The target, a MoaD/ThiS family protein from Actinomycetes, had this sequence: MAHRAVDDQQNQTASESPRVTVRYWAAARAAAGVDEETIFGRNVAEVLTAAVRAHDGDLRFERVLRLSSILVGEAPVGTRELETVVVESGDVLEILPPFAGG

The starting design, a 92-residue minibinder, had this one: SEEEIEEFKEELDDVLTDYMIYALANKGFVEKYGMSLEEFYDALSDIYEKLVDIAESGDLERAREIMEEIRDYLERGEYDKILDVIIEVLRQ

The predicted pose of the binder on its target:
């Protein structure tokens, strides 16, 4: 009981990378096989690389991510370089694939 | 032509993606209409398919006119009017 909060903090501290939620829409959700998942990374590029690794380097999944629009919380990444877009623990990344679907 | 239709599809995808990005960035917007974000996404997918069907049936001019109206509203920040356009078109 007394160490519950410390354990939660220690888990995040032991991981030097921020803990983010990656949420998948439509074709991205189908390719991921889940609606959302927890991924660790310091920026969007690291998070996406780690997500692909968590899916065993699935080429279809990687391609869908590459084609997708990404938001960090309410802020679209837009044309920024992915490695420059810093994330923090508790952030949610939205993965929005093209409507073309195919 | 097939090239014009493919160009239209790419432009339409960009326009509707921008609208979905707005909804994701402003979650209160869809809630105002009693919709979940998933229902909102489904409506955008439906309008995409509807306008592509119109374009492929030979009425590219009409499909493009509707897309441009949506694009104009996006540029002006009149997001609720876009939804009105989509609902009206989907009723047809």
């Amino acid at each position: 009981m007394a160490h519950r909060a410390v354990d939660d903090q220690q888990n995040q501290t032991a991981s030097e990378s921020p803990r983010v939620t990656v949420r998948y829409w439509a074709a991205a959700r189908a390719a991921a096989g889940v609606d959302e998942e927890t991924i660790f990374g310091r920026n969007v590029a690291e998070v996406l690389t780690a997500a692909v690794r968590a899916h065993d380097g699935d080429l279809r999944f990687e391609r869908v991510l590459r084609l997708s629009s990404i938001l960090v919380g309410e802020a679209p990444v837009g044309t920024r370089e992915l490695e420059t877009v810093v994330v923090e623990s508790g952030d949610v990344l939205e993965i929005l694939p093209p409507f073309a679907g195919g | 032509s097939e090239e014009e239709i493919e160009e239209f599809k790419e432009e339409l995808d960009d326009v509707l993606t921008d609208y979905m990005i707005y909804a994701l960035a402003n979650k209160g917007f869809v809630e105002k209409y009693g919709m979940s974000l998933e229902e909102f996404y489904d409506a955008l997918s439906d309008i995409y398919e509807k306008l592509v069907d119109i374009a492929e049936s030979g009425d590219l001019e009409r499909a493009r006119e509707i897309m441009e109206e949506i694009r104009d509203y996006l540029e002006r920040g009149e997001y609720d009017k876009i939804l009105d356009v989509i609902i009206e078109v989907l009723r047809q």

The site was a largely nonpolar stretch of the target, running from Leu71 and Pro76 across Trp25 and Leu96 to Phe99, with Arg29, Glu74 and Glu94 supplying charges. The binder laid its first and third helices against it. All structures and binding changes here were computed, not measured. Each variant was built on the working design, the best one up to that point.

Introducing A25L was predicted to lower binding. The binder's Ala25, on the first helix, rested against the target's Glu74; leucine kept that contact and reached the target's Leu71 too. The added contact did not pay, perhaps because a bulky nonpolar group sits poorly beside an acidic loop residue.

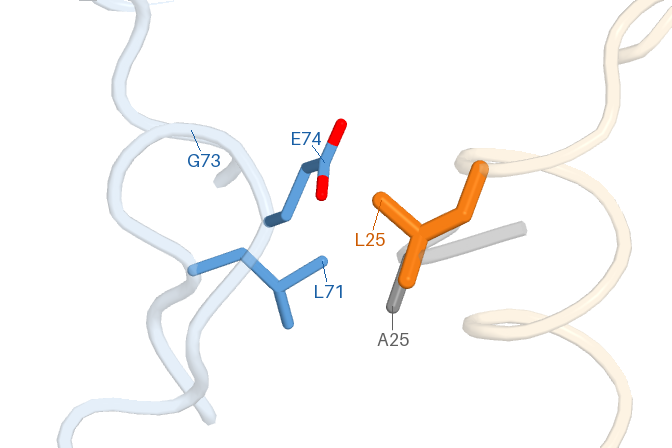
A25L beside the target's Leu71 and Glu74, with the old side chain gray, the new one orange and target residues blue. Here and below, any dashes link polar atoms that lie close in one sampled model; the text counts only contacts that most of the models share.

All told, the D13M+T17I variant bound far more weakly in the model. Both positions lie on the first helix. Isoleucine packed against the target's Phe99, which threonine had only grazed, and methionine touched Pro98 and Phe99. But methionine could not reproduce Asp13's hydrogen bond to the Phe99 backbone, a plausible cost, though the two replacements were not separated.

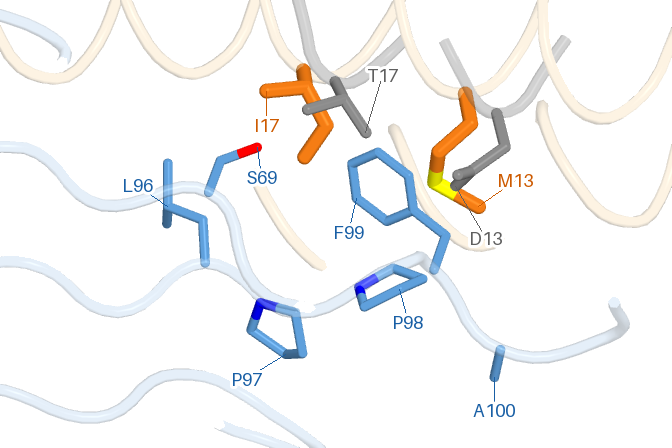
D13M+T17I with the target's Ser69 and Leu96 through Ala100.

Benchmarked against the working design, A25E+E38D ranked far lower for predicted binding. The shorter aspartate, on the third helix, preserved the salt bridge to the target's Arg29. Glu25 put a negative charge against the target's Glu74, and the binder's Leu24 lost touch with the target's Glu94. Repulsion may have contributed, but either replacement could have been responsible.

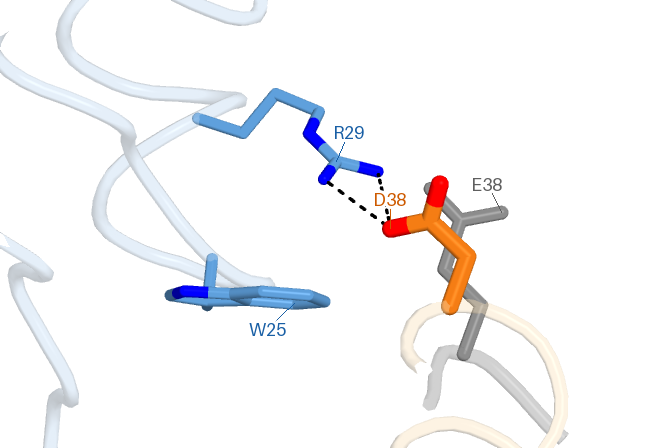
E38D with the target's Trp25 and Arg29.

I21A+K27H was computed to be very unfavorable for binding. The binder's Ile21 had spanned the target's Leu71 and Pro76, whereas alanine reached only Leu71. On the second helix, histidine gave up Lys27's faint contact with the target's Glu94. Thinner nonpolar packing seemed the likelier cost.

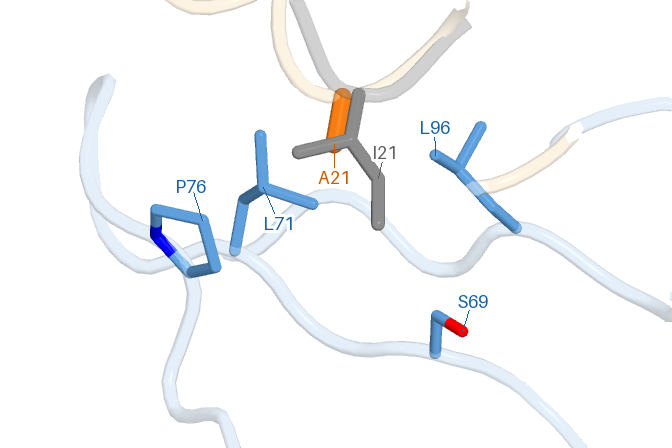
I21A near the target's Leu71 and Pro76.

Introduced into the working design, L16Y+I21V produced a large loss in predicted binding. Tyrosine lay against the target's Phe99 as leucine had, while valine kept the target's Pro76 and let go of Leu71. Again a smaller residue at binder position 21 covered less of that patch, although tyrosine's bulk may also have mattered.

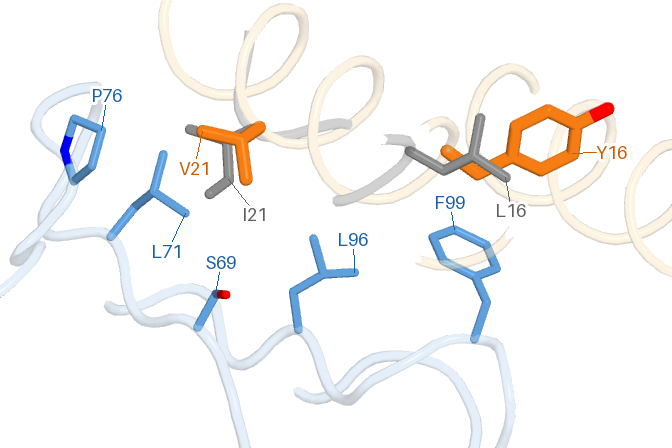
L16Y+I21V with the target's Leu71, Pro76 and Phe99.

Modelled binding strength for D13N+A25K was far lower than for the working design. Asparagine kept the hydrogen bond to the target's Phe99 backbone but no longer packed on Pro98. Lysine touched the target's Glu74 without forming a salt bridge, and the binder's Met20 came off the target's Trp25. Keeping the backbone bond was evidently not enough for this pair.

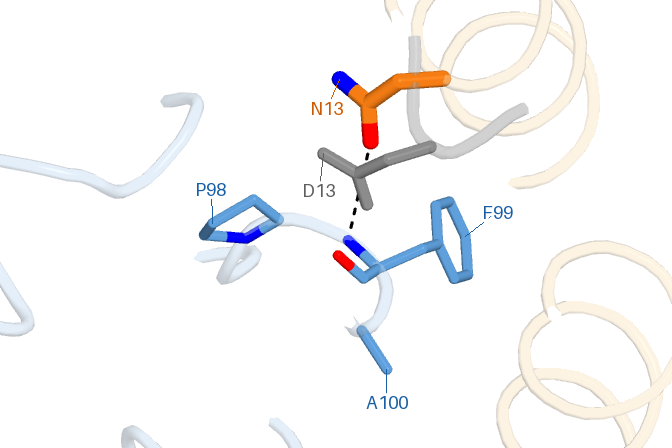
D13N with the target's Pro98, Phe99 and Ala100.

Introducing Y48F left predicted binding essentially intact. Either ring packed from the third helix against the target's Phe99 and Ala100, so the hydroxyl appeared dispensable. The starting sequence remained the working design.

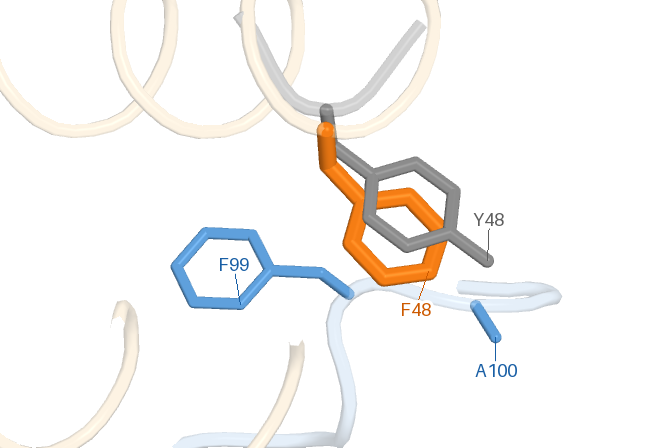
Y48F against the target's Phe99 and Ala100.

All told, the T17R variant was predicted to bind more strongly. Threonine had only brushed the target's Ser69, Leu96 and Phe99. Arginine lay along Leu96, Pro97, Pro98 and Phe99 and hydrogen-bonded to the target's Leu67 backbone. Its long aliphatic stem and polar tip apparently suited a nonpolar surface with a carbonyl at the far end. Although the binder's Ala25 loosened from the target's Glu74, this became the working design.

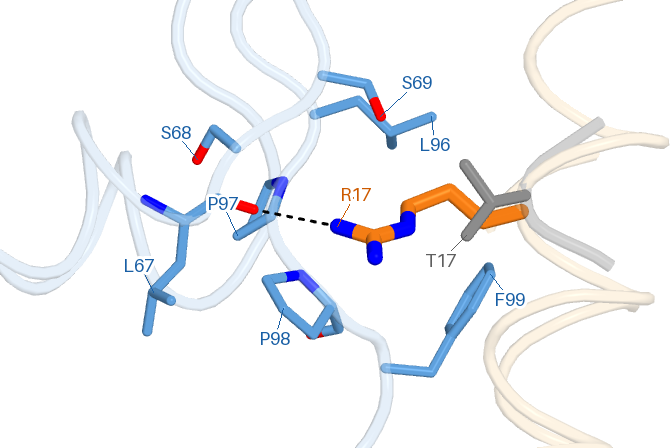
T17R with the target's Leu67 through Ser69 and Leu96 through Phe99.

Set against that design, L16M+E38M ranked far lower for predicted binding. Met16 still touched the target's Phe99, but Met38 traded the salt bridge with the target's Arg29 for packing on Arg29 and Trp25. The binder's Arg17 also lost its hold on the target's Leu67 and Pro97, and Asp13 left Pro98, so the disturbance spread beyond the replaced residues.

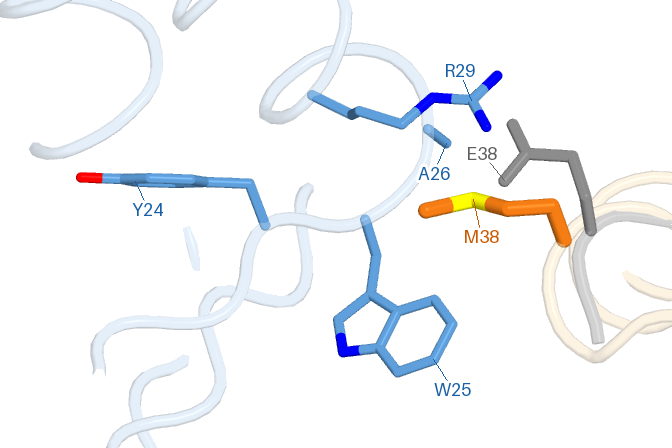
E38M near the target's Trp25 and Arg29, with the old binder laid onto the new pose.

D18G+A25S was favorable for computed binding, and both replacements were carried forward. Binder position 18 made no lasting contact with the target before or after. Serine, where alanine now barely reached, hydrogen-bonded to the target's Glu74 backbone. A small polar group may fit this loop better than the larger residues tried earlier, though the glycine's share was unknown.

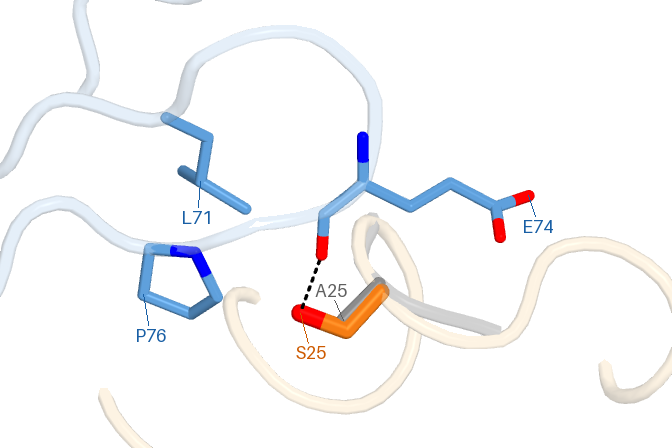
A25S with the target's Leu71, Glu74 and Pro76.

Introduced into the working design, L24M+Y41H produced a gain in predicted binding, and the pair was kept. Methionine retained leucine's contacts with the target's Trp25, Leu71 and Glu94 and added Leu96, perhaps because an unbranched chain follows that surface more easily. On the third helix, histidine held the target's Trp25 and Phe99 but surrendered tyrosine's contacts with Ala26 and Leu96. Coverage of Leu96 thus shifted between helices, and neither replacement could be credited alone.

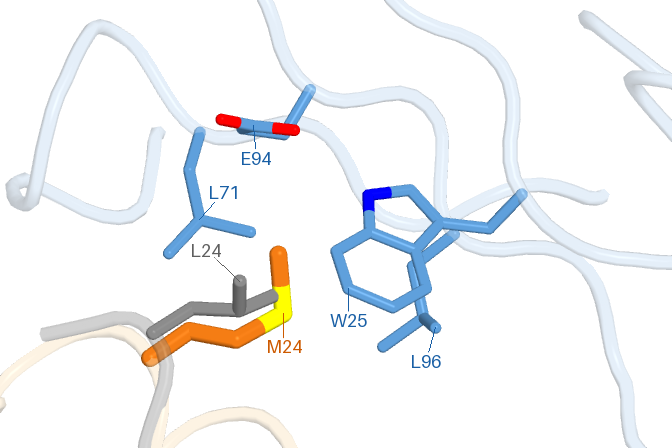
L24M with the target's Trp25, Leu71, Glu94 and Leu96.

Predicted binding strength for K9A+Y48F seemed level with the working design. Neither lysine nor alanine at binder position 9 engaged the target steadily, and phenylalanine again covered the target's Phe99 and Ala100. The pair was not adopted.

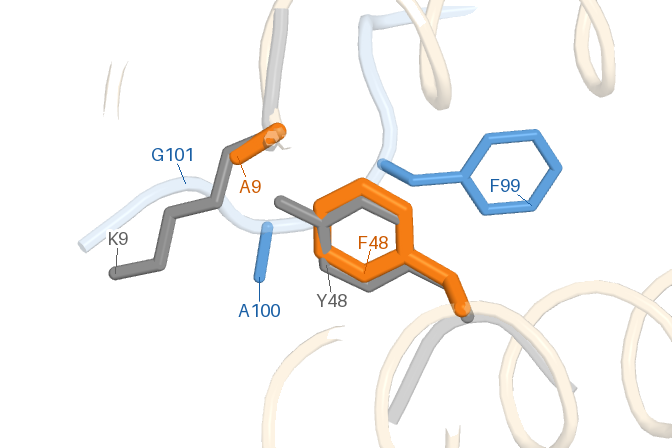
K9A+Y48F with the target's Phe99, Ala100 and Gly101.

Introducing K27R+Y48F left modelled binding about where it was. The binder's Lys27 by now rested on the target's Glu74; arginine did likewise and added a salt bridge to Glu94, while Phe48 packed as before. The contacts did not explain why the new bridge brought no gain, and the working design stood.

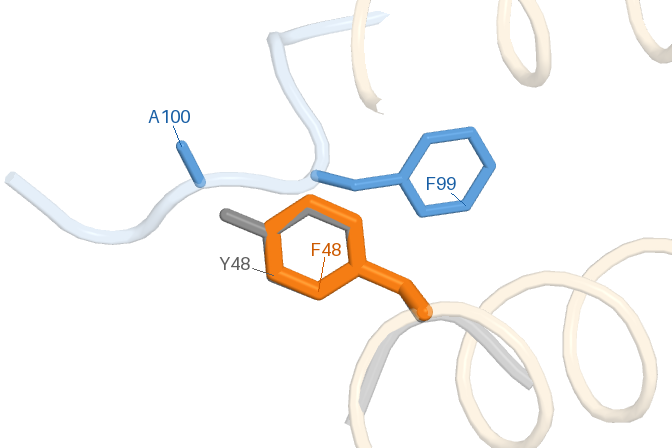
Y48F beside the target's Phe99 and Ala100.

All told, the L44R+S45K variant was expected to bind far more weakly. Both third-helix positions still touched the target's Phe99, but now crowded its ring with long, charged side chains. The binder's Leu16 lost Phe99, and Arg17 lost the target's Leu67 and Pro97. New contacts from the binder's Asp13 to Phe99 and the Ala100 backbone did not compensate, suggesting that the ring prefers uncharged neighbors here.

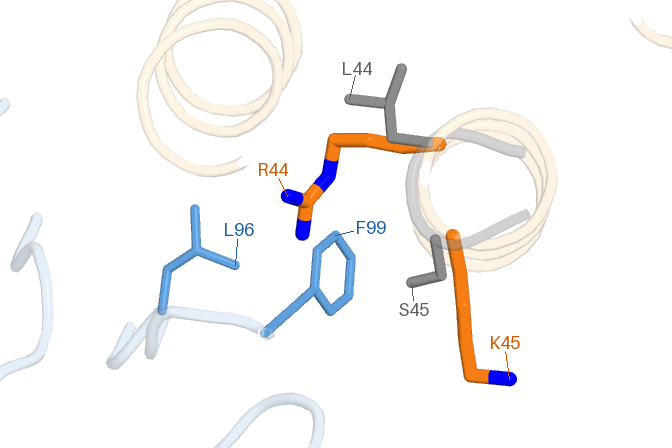
L44R+S45K with the target's Leu96 and Phe99.

Benchmarked against the working design, L37A+A43L ranked about equally for predicted binding and was not retained. On the third helix, alanine still touched the target's Trp25 as Leu37 had, and binder position 43 stayed clear of the target with either residue.

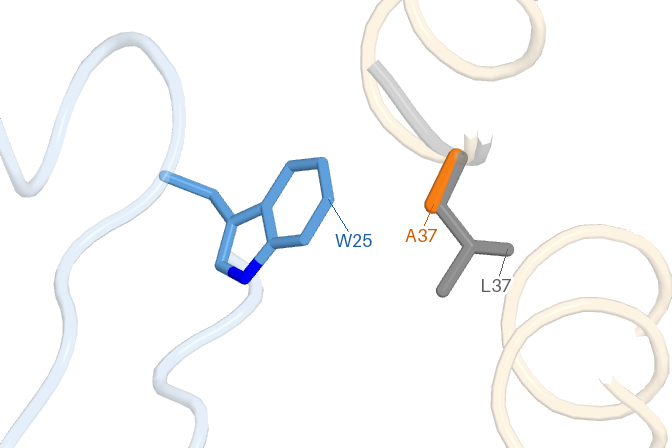
L37A against the target's Trp25.

D42S+Y48F was neutral for computed binding, so the working design was unchanged. Neither aspartate nor serine at binder position 42 had a stable partner on the target, and the ring at 48 kept its place on the target's Phe99 and Ala100.

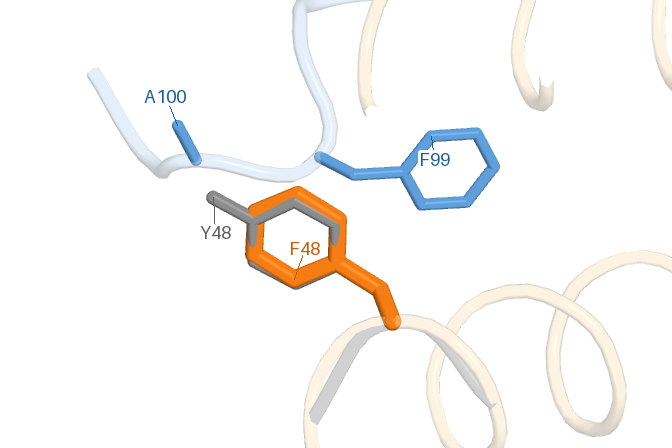
Y48F with the target's Phe99 and Ala100.

Introduced alone into the working design, L37A produced no net change in predicted binding and was set aside. Contact with the target's Trp25 survived, so leucine's extra bulk seemed to add little, possibly because the binder's Met20, Met24 and His41 also covered that ring.

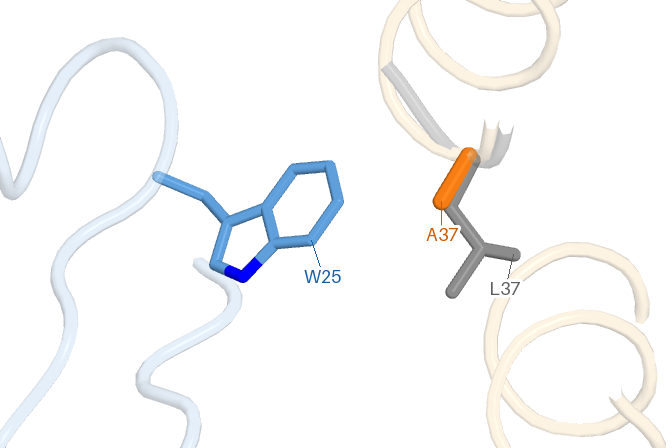
L37A next to the target's Trp25.

The best design overall carried T17R+D18G+L24M+A25S+Y41H. It had a confidently modelled interface and ranked far above the start for predicted binding. Its sequence was: SEEEIEEFKEELDDVLRGYMIYAMSNKGFVEKYGMSLEEFHDALSDIYEKLVDIAESGDLERAREIMEEIRDYLERGEYDKILDVIIEVLRQ

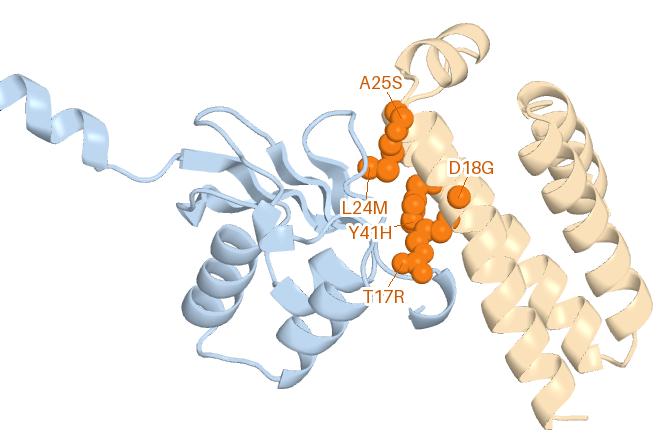
The final complex, with the target pale blue, the binder pale orange and side chains that differ from the start as orange spheres.

For this target, the predictions favored close packing around Phe99 and Trp25, bordered by hydrogen bonds to the backbone. The target's Phe99 was surrounded by the binder's Leu16, His41, Leu44, Ser45 and an aromatic ring at 48, either tyrosine or phenylalanine. Binder methionines at 20 and 24 covered the target's Trp25 and Leu96, with Ile21 on Pro76. Arginine at 17 was the one gain isolated, packing along the target's Leu96 to Phe99 and reaching the Leu67 backbone and, in the final model, Ser69. The other favored polar anchors were the binder's Asp13 to the Phe99 backbone, a small Ser25 to the Glu74 backbone, and Glu38 to Arg29.

The predictions disfavored leucine at binder position 25 and, on the evidence of paired replacements only, charges at 25, 44 or 45, smaller residues at 21, and departures from Asp13, Leu16 or Glu38. Binder positions 9, 27, 37, 42 and 43 tolerated at least one replacement each.